The starting design is a 120-residue nanobody (VHH), modelled against the strands and neighbouring loops of a thioesterase domain-containing protein from Pandoraea oxalativorans.

Target sequence: MAIVFAFTYKGFRMLCTALPETGGGFRATAQISSLTPGVSHDDRVITVHGGVYVKGPAAIEGAASLARMWVDAHPTK

Starting nanobody: QVQLVESGGGLVQAGGSLRLSCAASGSILRIYEMGWYRQAPGKQREVVATSLLTGITEYADSVKGRFTISRDNDKNTVDLQMNNLKPEDTADYYCRAVIQLSIDDYRAYWGQGTQVTVSS

The predicted pose of the binder on its target:
């Protein structure tokens, strides 16, 4: 079953997903979006891919780590 | 194009209740997160409650036990039942969704907001 975990980090909303793969394991991804509204009513979402993990909770931790690294490398200031 | 439509805000006395509703319409492949944020004058916009893809719900500490988020996957709606309202809950409330439009196209959408005012 899919596992999802969300949190806020340095003004960004992070959505981490572990999706089961047909061949086994869990595909880790994170969707990153700014909490500062844009000019329009939609915001771009950045997707980072963490590969496939044996366990779902590990995929979530991997996705979260990559998402935090992305945010740290793309400061708002 | 996706649109979020909010309803249910208004003026209420402290201790009262309100129910907010938000409906997502448009070309949607999957909704990953749908929930409520709020912004009081002079403050940053903060998360209030979210409903995630798997049905997991999360709440800000300040609203736990008083607010309940519920989601209807058939209608793509999310409701926020707000009980025992306090003056501190006064804010503009915004519906927000993280939506997959296609295989590689993810977007975050905001509603236009609905004002909640809690008088003492």
């Amino acid at each position: 079953m899919a596992i999802v975990f969300a949190f806020t980090y340095k003004g960004f909303r992070m959505l981490c997903t572990a999706l089961p793969e047909t061949g086994g394991g869990f595909r880790a991804t994170a969707q990153i979006s700014s909490l500062t509204p844009g000019v329009s009513h939609d915001d771009r979402v950045i997707t980072v891919h963490g590969g496939v993990y044996v366990k779902g909770p590990a995929a979530i931790e991997g996705a979260a780590s990559l998402a935090r690294m992305w945010v740290d490398a793309h400061p708002t200031k | 194009q996706v649109q979020l439509v909010e309803s249910g805000g208004g003026l209420v006395q402290a201790g009262g209740s309100l129910r907010l509703s938000c409906a997502a319409s448009g070309s949607i492949l999957r909704i990953y997160e749908m929930g409520w944020y709020r912004q009081a004058p002079g403050k940053q916009r903060e998360v209030v409650a979210t409903s995630l893809l798997t049905g997991i719900t999360e709440y800000a500490d300040s609203v736990k036990g008083r607010f309940t988020i519920s989601r209807d996957n058939d209608k793509n709606t999310v409701d926020l039942q707000m009980n025992n309202l306090k003056p501190e809950d006064t804010a503009d409330y915004y519906c927000r969704a993280v939506i997959q439009l296609s295989i590689d196209d993810y977007r975050a959408y905001w509603g236009q907001g609905t004002q909640v005012t809690v008088s003492s």

Every complex here is a predicted structure, and every effect on binding is computed from it rather than measured. Numbering runs sequentially along each chain, not by an antibody scheme. Target residues are always labelled as such; all others belong to the nanobody.

In CDR1, Tyr32 rests on target Leu15 and Glu33 forms a salt bridge with target Arg13, which also hydrogen-bonds to Tyr37 and Thr50. In CDR2, Leu52, Leu53 and Thr54 gather around target Val4. In CDR3, Arg96 hydrogen-bonds to target Ser33, Val98 meets target Leu15, and residues 106 to 109 follow the target stretch from Asp42 to Val45. Each round mutates the parent sequence, meaning the best design so far, and is compared with it.

Round 1. Does predicted binding survive Tyr32 to Leu intact?

Result: Yes, and it improves greatly. Leu32 keeps the contact with target Leu15 and adds target Gln31, while Glu33 also settles against target Leu15. Tyr37 loses its hydrogen bond and Leu53 its contact with target Val4. A compact aliphatic side chain probably fits this strand surface better than an aromatic ring. Leu32 is carried forward.

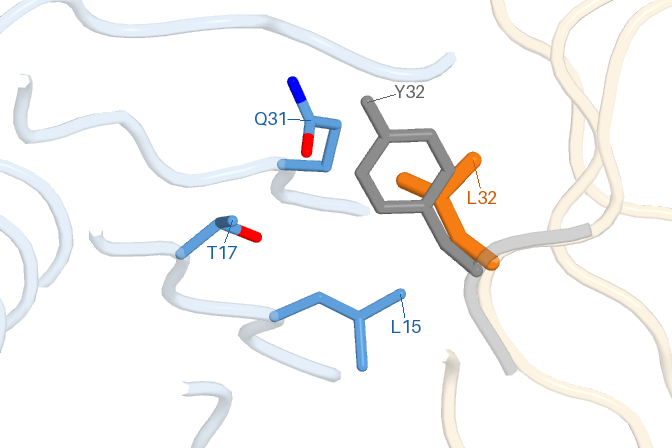
Tyr32 to Leu beside target Leu15, Thr17 and Gln31, with the old side chain gray, the new one orange and target residues blue. The close-ups each come from a single predicted structure, whose polar contacts are dashed; the text follows the consensus of the predictions, so the two can differ.

Round 2. What's the likely effect of Tyr106 to Trp?

Result: Likely a loss in binding. Either CDR3 residue lies against target Gln31 and Val45 and shares a backbone hydrogen bond with the latter. Tyr109 and Trp110 even gain contacts, so the contacts do not explain the loss. Tyr106 stays.

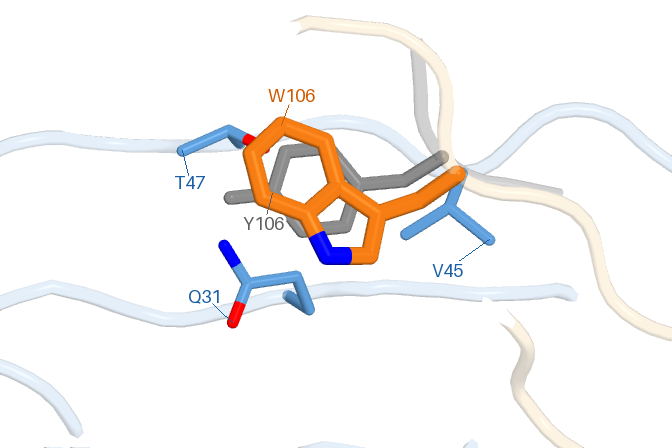
Tyr106 to Trp, with target Gln31, Val45 and Thr47.

Round 3. Do Thr54 to Asp and Ile56 to Val together leave predicted binding intact?

Result: Yes, and they improve it. These CDR2 positions trade roles: Asp54 gives up threonine's contact with target Val4 and only grazes target Ala2, while Val56 sits against target Val4, which isoleucine hardly reaches. Tyr37 and Leu53 recover the contacts lost in round 1. Neither mutation can be credited alone, and both enter the parent sequence.

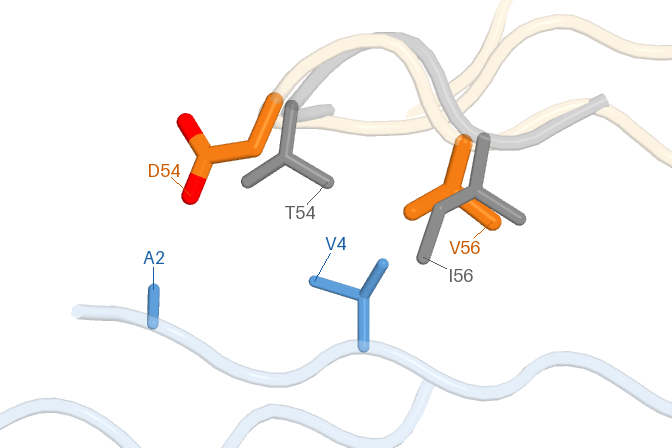
Thr54 to Asp and Ile56 to Val, with target Ala2 and Val4.

Round 4. Which direction does predicted binding move with Val98 to Gln?

Result: Sharply downward. Gln98 still meets target Leu15, but an amide is probably a poor substitute for valine beside that hydrophobic residue. Arg96 and Arg107 also end up near like charges, target Arg13 and Arg44 respectively, and Leu32, Val56 and Arg96 lose interactions. Val98 is retained.

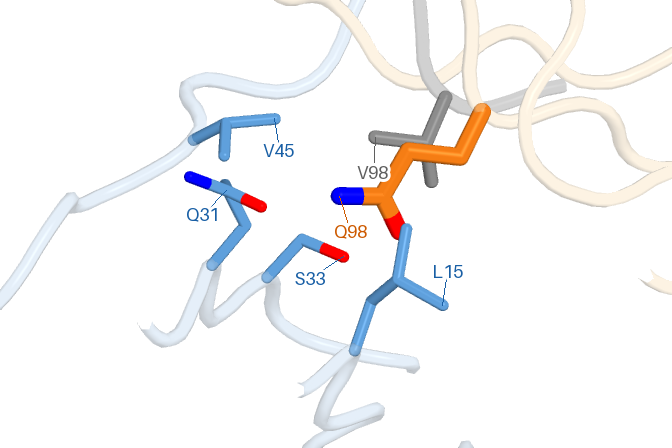
Val98 to Gln, with target Leu15, Gln31, Ser33 and Val45.

Round 5. What does Leu32 to Thr do to predicted affinity for the target?

Result: Lowers it. Threonine hydrogen-bonds to target Gln31 but gives up leucine's packing against target Leu15 and Gln31. Although Leu52 now reaches target Leu15, the new interactions apparently do not repay the lost nonpolar contact. Leu32 stays.

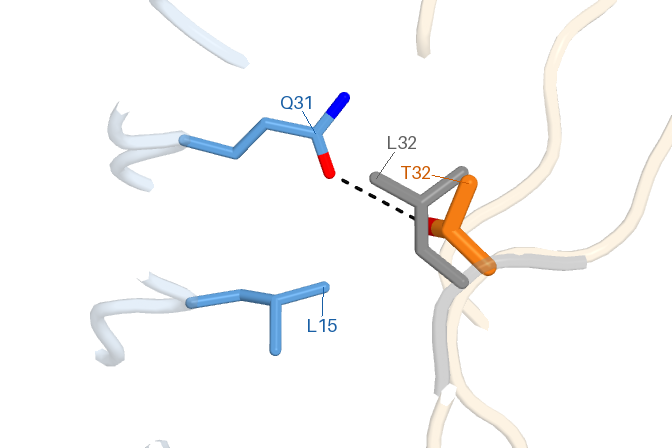
Leu32 to Thr, with target Leu15 and Gln31.

Round 6. Is binding expected to get worse or better with Leu32 to Tyr?

Result: Much worse, most likely. Restoring the original residue keeps the contact with target Leu15 but drops target Gln31, and Val56 slips off target Val4. This mirrors round 1 in a different background, strengthening the case for leucine, which is kept.

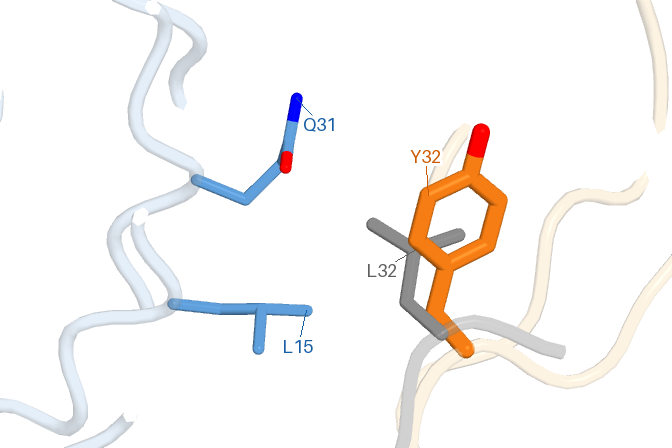
Leu32 to Tyr, with target Leu15 and Gln31.

Round 7. Does modelled binding survive Glu33 to Asp intact?

Result: No, it weakens greatly. Aspartate retains both the salt bridge to target Arg13 and the contact with target Leu15, so no missing partner accounts for the drop. Being one methylene shorter, it may make those interactions with poorer geometry. Glu33 remains.

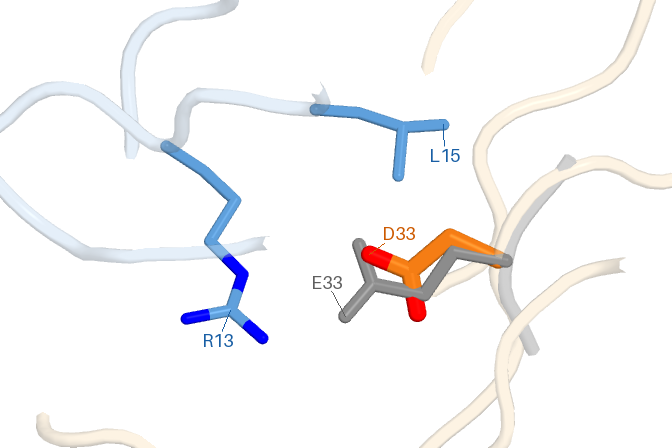
Glu33 to Asp, with target Arg13 and Leu15.

Round 8. What's the likely effect of Asp54 to Tyr?

Result: Likely a gain in binding. Where aspartate only brushes target Ala2, tyrosine spreads across target Ala2, Ile3 and Val4, though Leu53 eases away from target Val4. A broad ring plausibly suits this nonpolar patch better than a small charged group. Tyr54 joins the parent sequence.

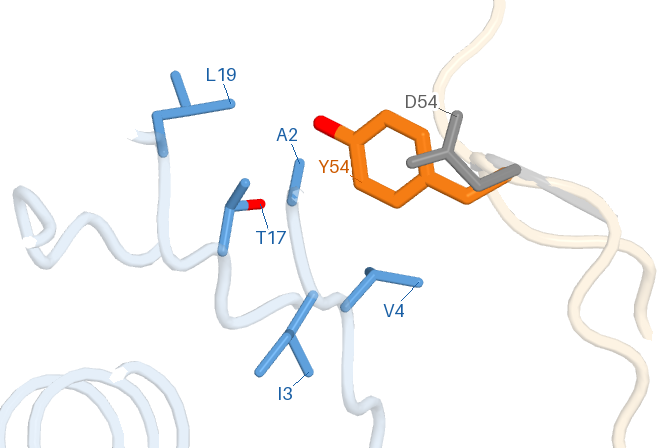
Asp54 to Tyr, with target Ala2, Ile3, Val4, Thr17 and Leu19.

Round 9. Does Arg107 to Met leave predicted binding intact?

Result: Yes, essentially untouched. In the parent sequence, this CDR3 arginine lies along target Asp43 and Arg44 and forms a salt bridge with the aspartate. Methionine keeps the packing without the charge, suggesting that the bridge adds little on balance. With no clear gain, Arg107 stays.

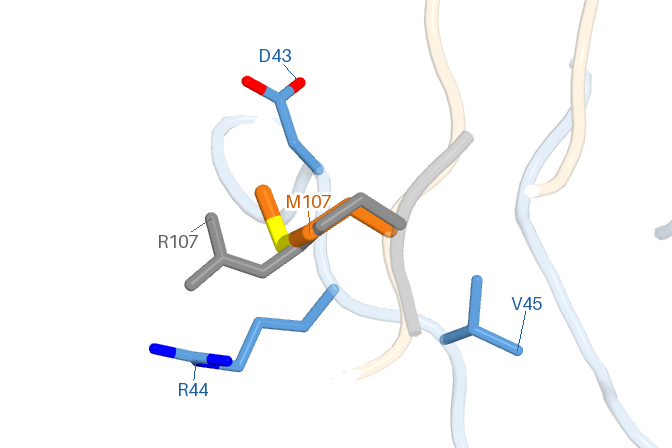
Arg107 to Met, with target Asp43, Arg44 and Val45.

Round 10. Which direction does computed binding move with Leu53 to Ile plus Glu58 to Gln?

Result: Nowhere; it stays about flat. Ile53 makes fuller contact with target Val4. Gln58, also in CDR2, exchanges a salt bridge with target Arg13 for packing against target Ala6 and a hydrogen bond to its backbone. Gains and losses may cancel, or both mutations may be neutral. Neither is adopted.

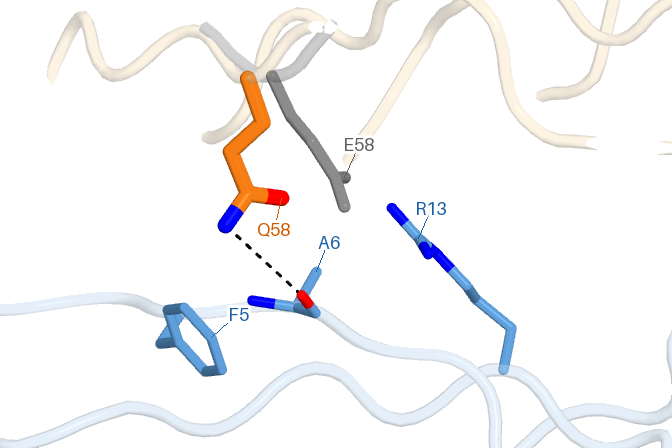
Glu58 to Gln, with target Phe5, Ala6 and Arg13.

Round 11. What does Arg96 to Gln do to expected affinity for the target?

Result: Lowers it greatly. Arg96 hydrogen-bonds to target Ser33 and the backbone of target Ser34 while leaning on target Leu35. The variant cannot be placed reliably on the target, so its contacts are unknown. Glutamine may lack the reach and hydrogen-bond donors to do arginine's job. Arg96 is kept.

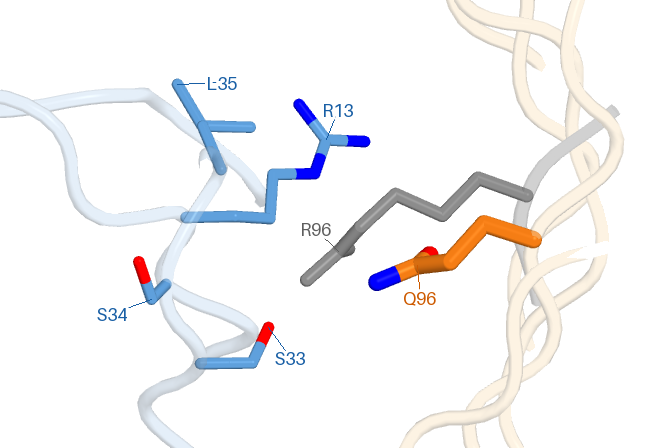
Arg96 to Gln, with target Arg13, Ser33, Ser34 and Leu35.

Round 12. Can you tell whether predicted binding gets worse or better with Leu52 to Arg?

Result: Worse, most likely. Arginine keeps leucine's contacts with target Val4 and Ala6, adds target Leu15 and hydrogen-bonds to the backbone of target Phe5. However, Tyr37 loses its bond to target Arg13, and Tyr54 leaves target Ile3. Placing a charge among nonpolar side chains may cost more than the added contacts return. Leu52 stays.

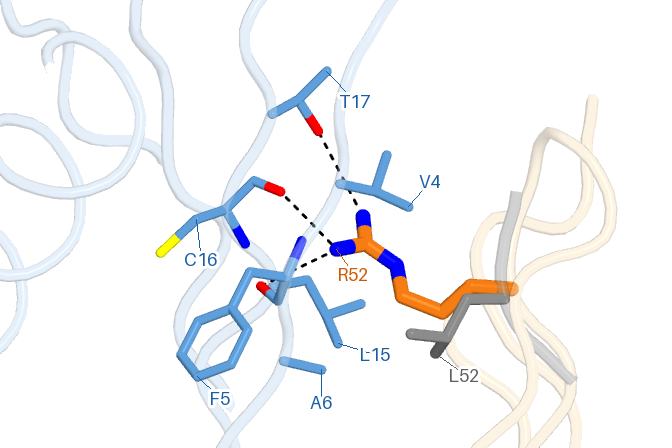
Leu52 to Arg, with target Val4, Phe5, Ala6 and Leu15 among the residues drawn.

Round 13. Does predicted binding survive Leu52 to Phe combined with Tyr106 to Leu?

Result: No, it weakens greatly. Phe52 adds target Leu15 to the existing contacts, and Leu106 preserves the packing and backbone bond with target Val45. Meanwhile Tyr54 trades target Ile3 and Val4 for target Leu19, and Arg96 loses target Leu35. The larger residue at 52 might displace its neighbours, but this round cannot apportion the loss. Both mutations are dropped.

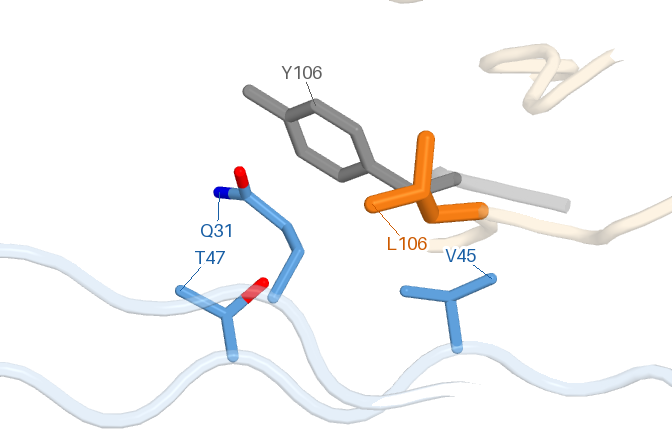
Tyr106 to Leu, with target Gln31, Val45 and Thr47.

Round 14. What's the likely effect of Glu33 to Tyr?

Result: Likely a large loss in binding. Tyrosine still touches target Leu15 but cannot form the salt bridge with target Arg13, which is probably a major cost. Leu32 also loses target Gln31, and Tyr54 loses target Ile3. Glu33 is retained.

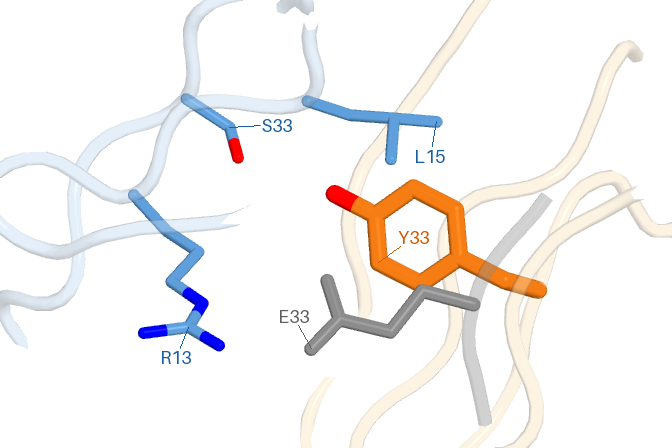
Glu33 to Tyr, with target Arg13, Leu15 and Ser33.

Round 15. Do Glu33 to Lys and Tyr106 to Asp leave modelled binding intact?

Result: No, they impair it severely. No trustworthy arrangement of the complex emerges. Judging from the parent sequence, lysine would face the like charge of target Arg13, and aspartate would replace a ring with a charge beside target Val45. Either could contribute, and neither is kept.

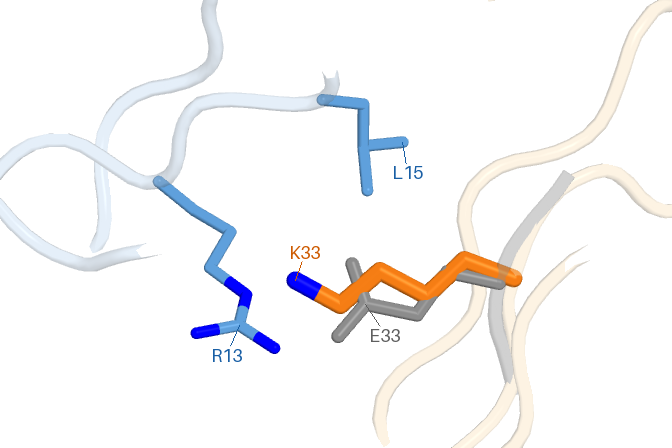
Glu33 to Lys, with the variant laid onto the parent sequence's pose beside target Arg13 and Leu15.

Round 16. Which direction does predicted binding move with Tyr106 to Leu alone?

Result: Downward. Leucine keeps the packing and backbone bond with target Val45, so the local contacts offer no explanation. Farther off, Arg96 approaches the like charge of target Arg13, and Tyr54 loses target Ile3. The drop is smaller than in round 13, suggesting that Phe52 adds harm there. Tyr106 stays.

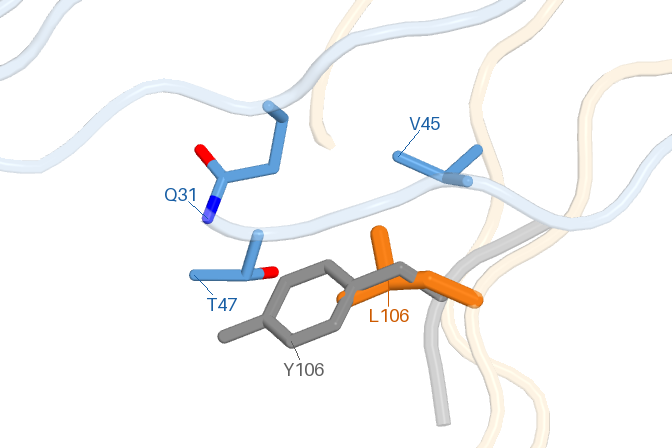
Tyr106 to Leu, with target Gln31, Val45 and Thr47.

Round 17. What does Tyr106 to Met do to computed affinity for the target?

Result: Leaves it about unchanged. Methionine maintains both interactions with target Val45 and also reaches target Gln31. A ring therefore seems dispensable, and a flexible chain may adapt here better than branched leucine or bulky tryptophan. The parent sequence stands.

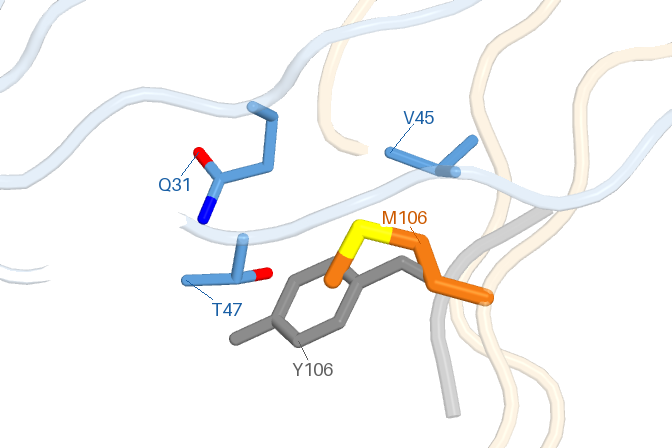
Tyr106 to Met, with target Gln31, Val45 and Thr47.

Round 18. Is binding expected to get worse or better with Glu33 to Asp plus Leu53 to Met?

Result: Worse, most likely. Asp33 loses the salt bridge with target Arg13 and only skims target Leu15. Met53 rests against target Leu15, whereas Leu53 merely grazes target Val4. The loss is milder than in round 7, but the parent sequence differs, so partial compensation by methionine is only a possibility. Neither mutation is adopted.

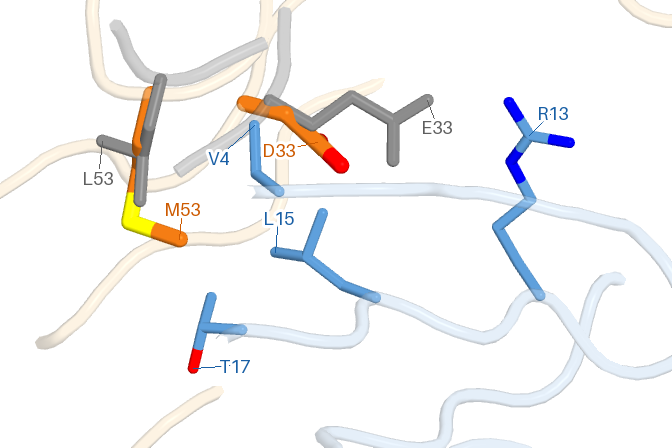
Leu53 to Met and Glu33 to Asp, with target Val4, Arg13, Leu15 and Thr17.

The best design overall comes from round 8 and differs from the start by Tyr32 to Leu, Thr54 to Tyr and Ile56 to Val. Its predicted binding is far better than the starting design's, and its interface is modelled with confidence.

Final nanobody: QVQLVESGGGLVQAGGSLRLSCAASGSILRILEMGWYRQAPGKQREVVATSLLYGVTEYADSVKGRFTISRDNDKNTVDLQMNNLKPEDTADYYCRAVIQLSIDDYRAYWGQGTQVTVSS

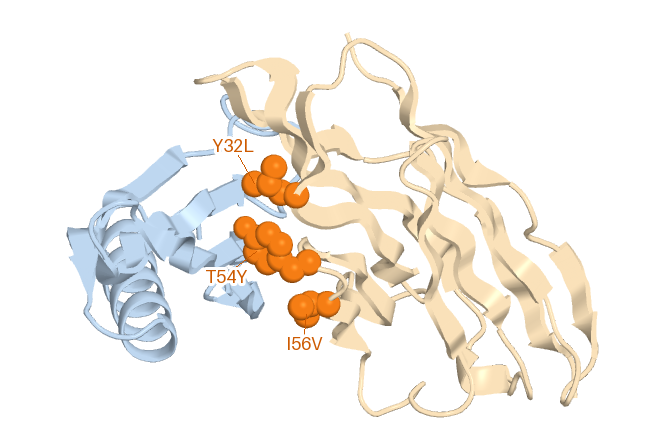
The whole final complex, with the target pale blue, the nanobody pale orange and its changed side chains, Leu32, Tyr54 and Val56, as orange spheres.

Against this target, the predictions favor well-fitted packing on two nonpolar patches. Target Leu15 is best met by compact aliphatic side chains, Leu32 and Val98. The target stretch from Ala2 to Ala6 suits leucine at 52 and a broad ring at 54, with Val56 alongside, although that valine's contribution is never isolated.

They also favor two long, charged side chains: Glu33, paired with target Arg13, and Arg96, hydrogen-bonded to target Ser33 and Ser34. Tyr37 and Glu58 further engage target Arg13, and the framework residues Tyr37 and Trp110 cover target Leu35. CDR3 adds backbone hydrogen bonds from positions 106 and 108 to target Val45 and Asp43. Tyrosine or methionine serves at 106, and arginine or methionine at 107.

The predictions argue against shortening Glu33 or removing its charge, against glutamine at 96 or 98, and against tyrosine or threonine at 32, arginine at 52, and tryptophan or leucine at 106. Several of these variants gain contacts and still fare worse, so side-chain size and polarity appear to be better guides than added contact alone.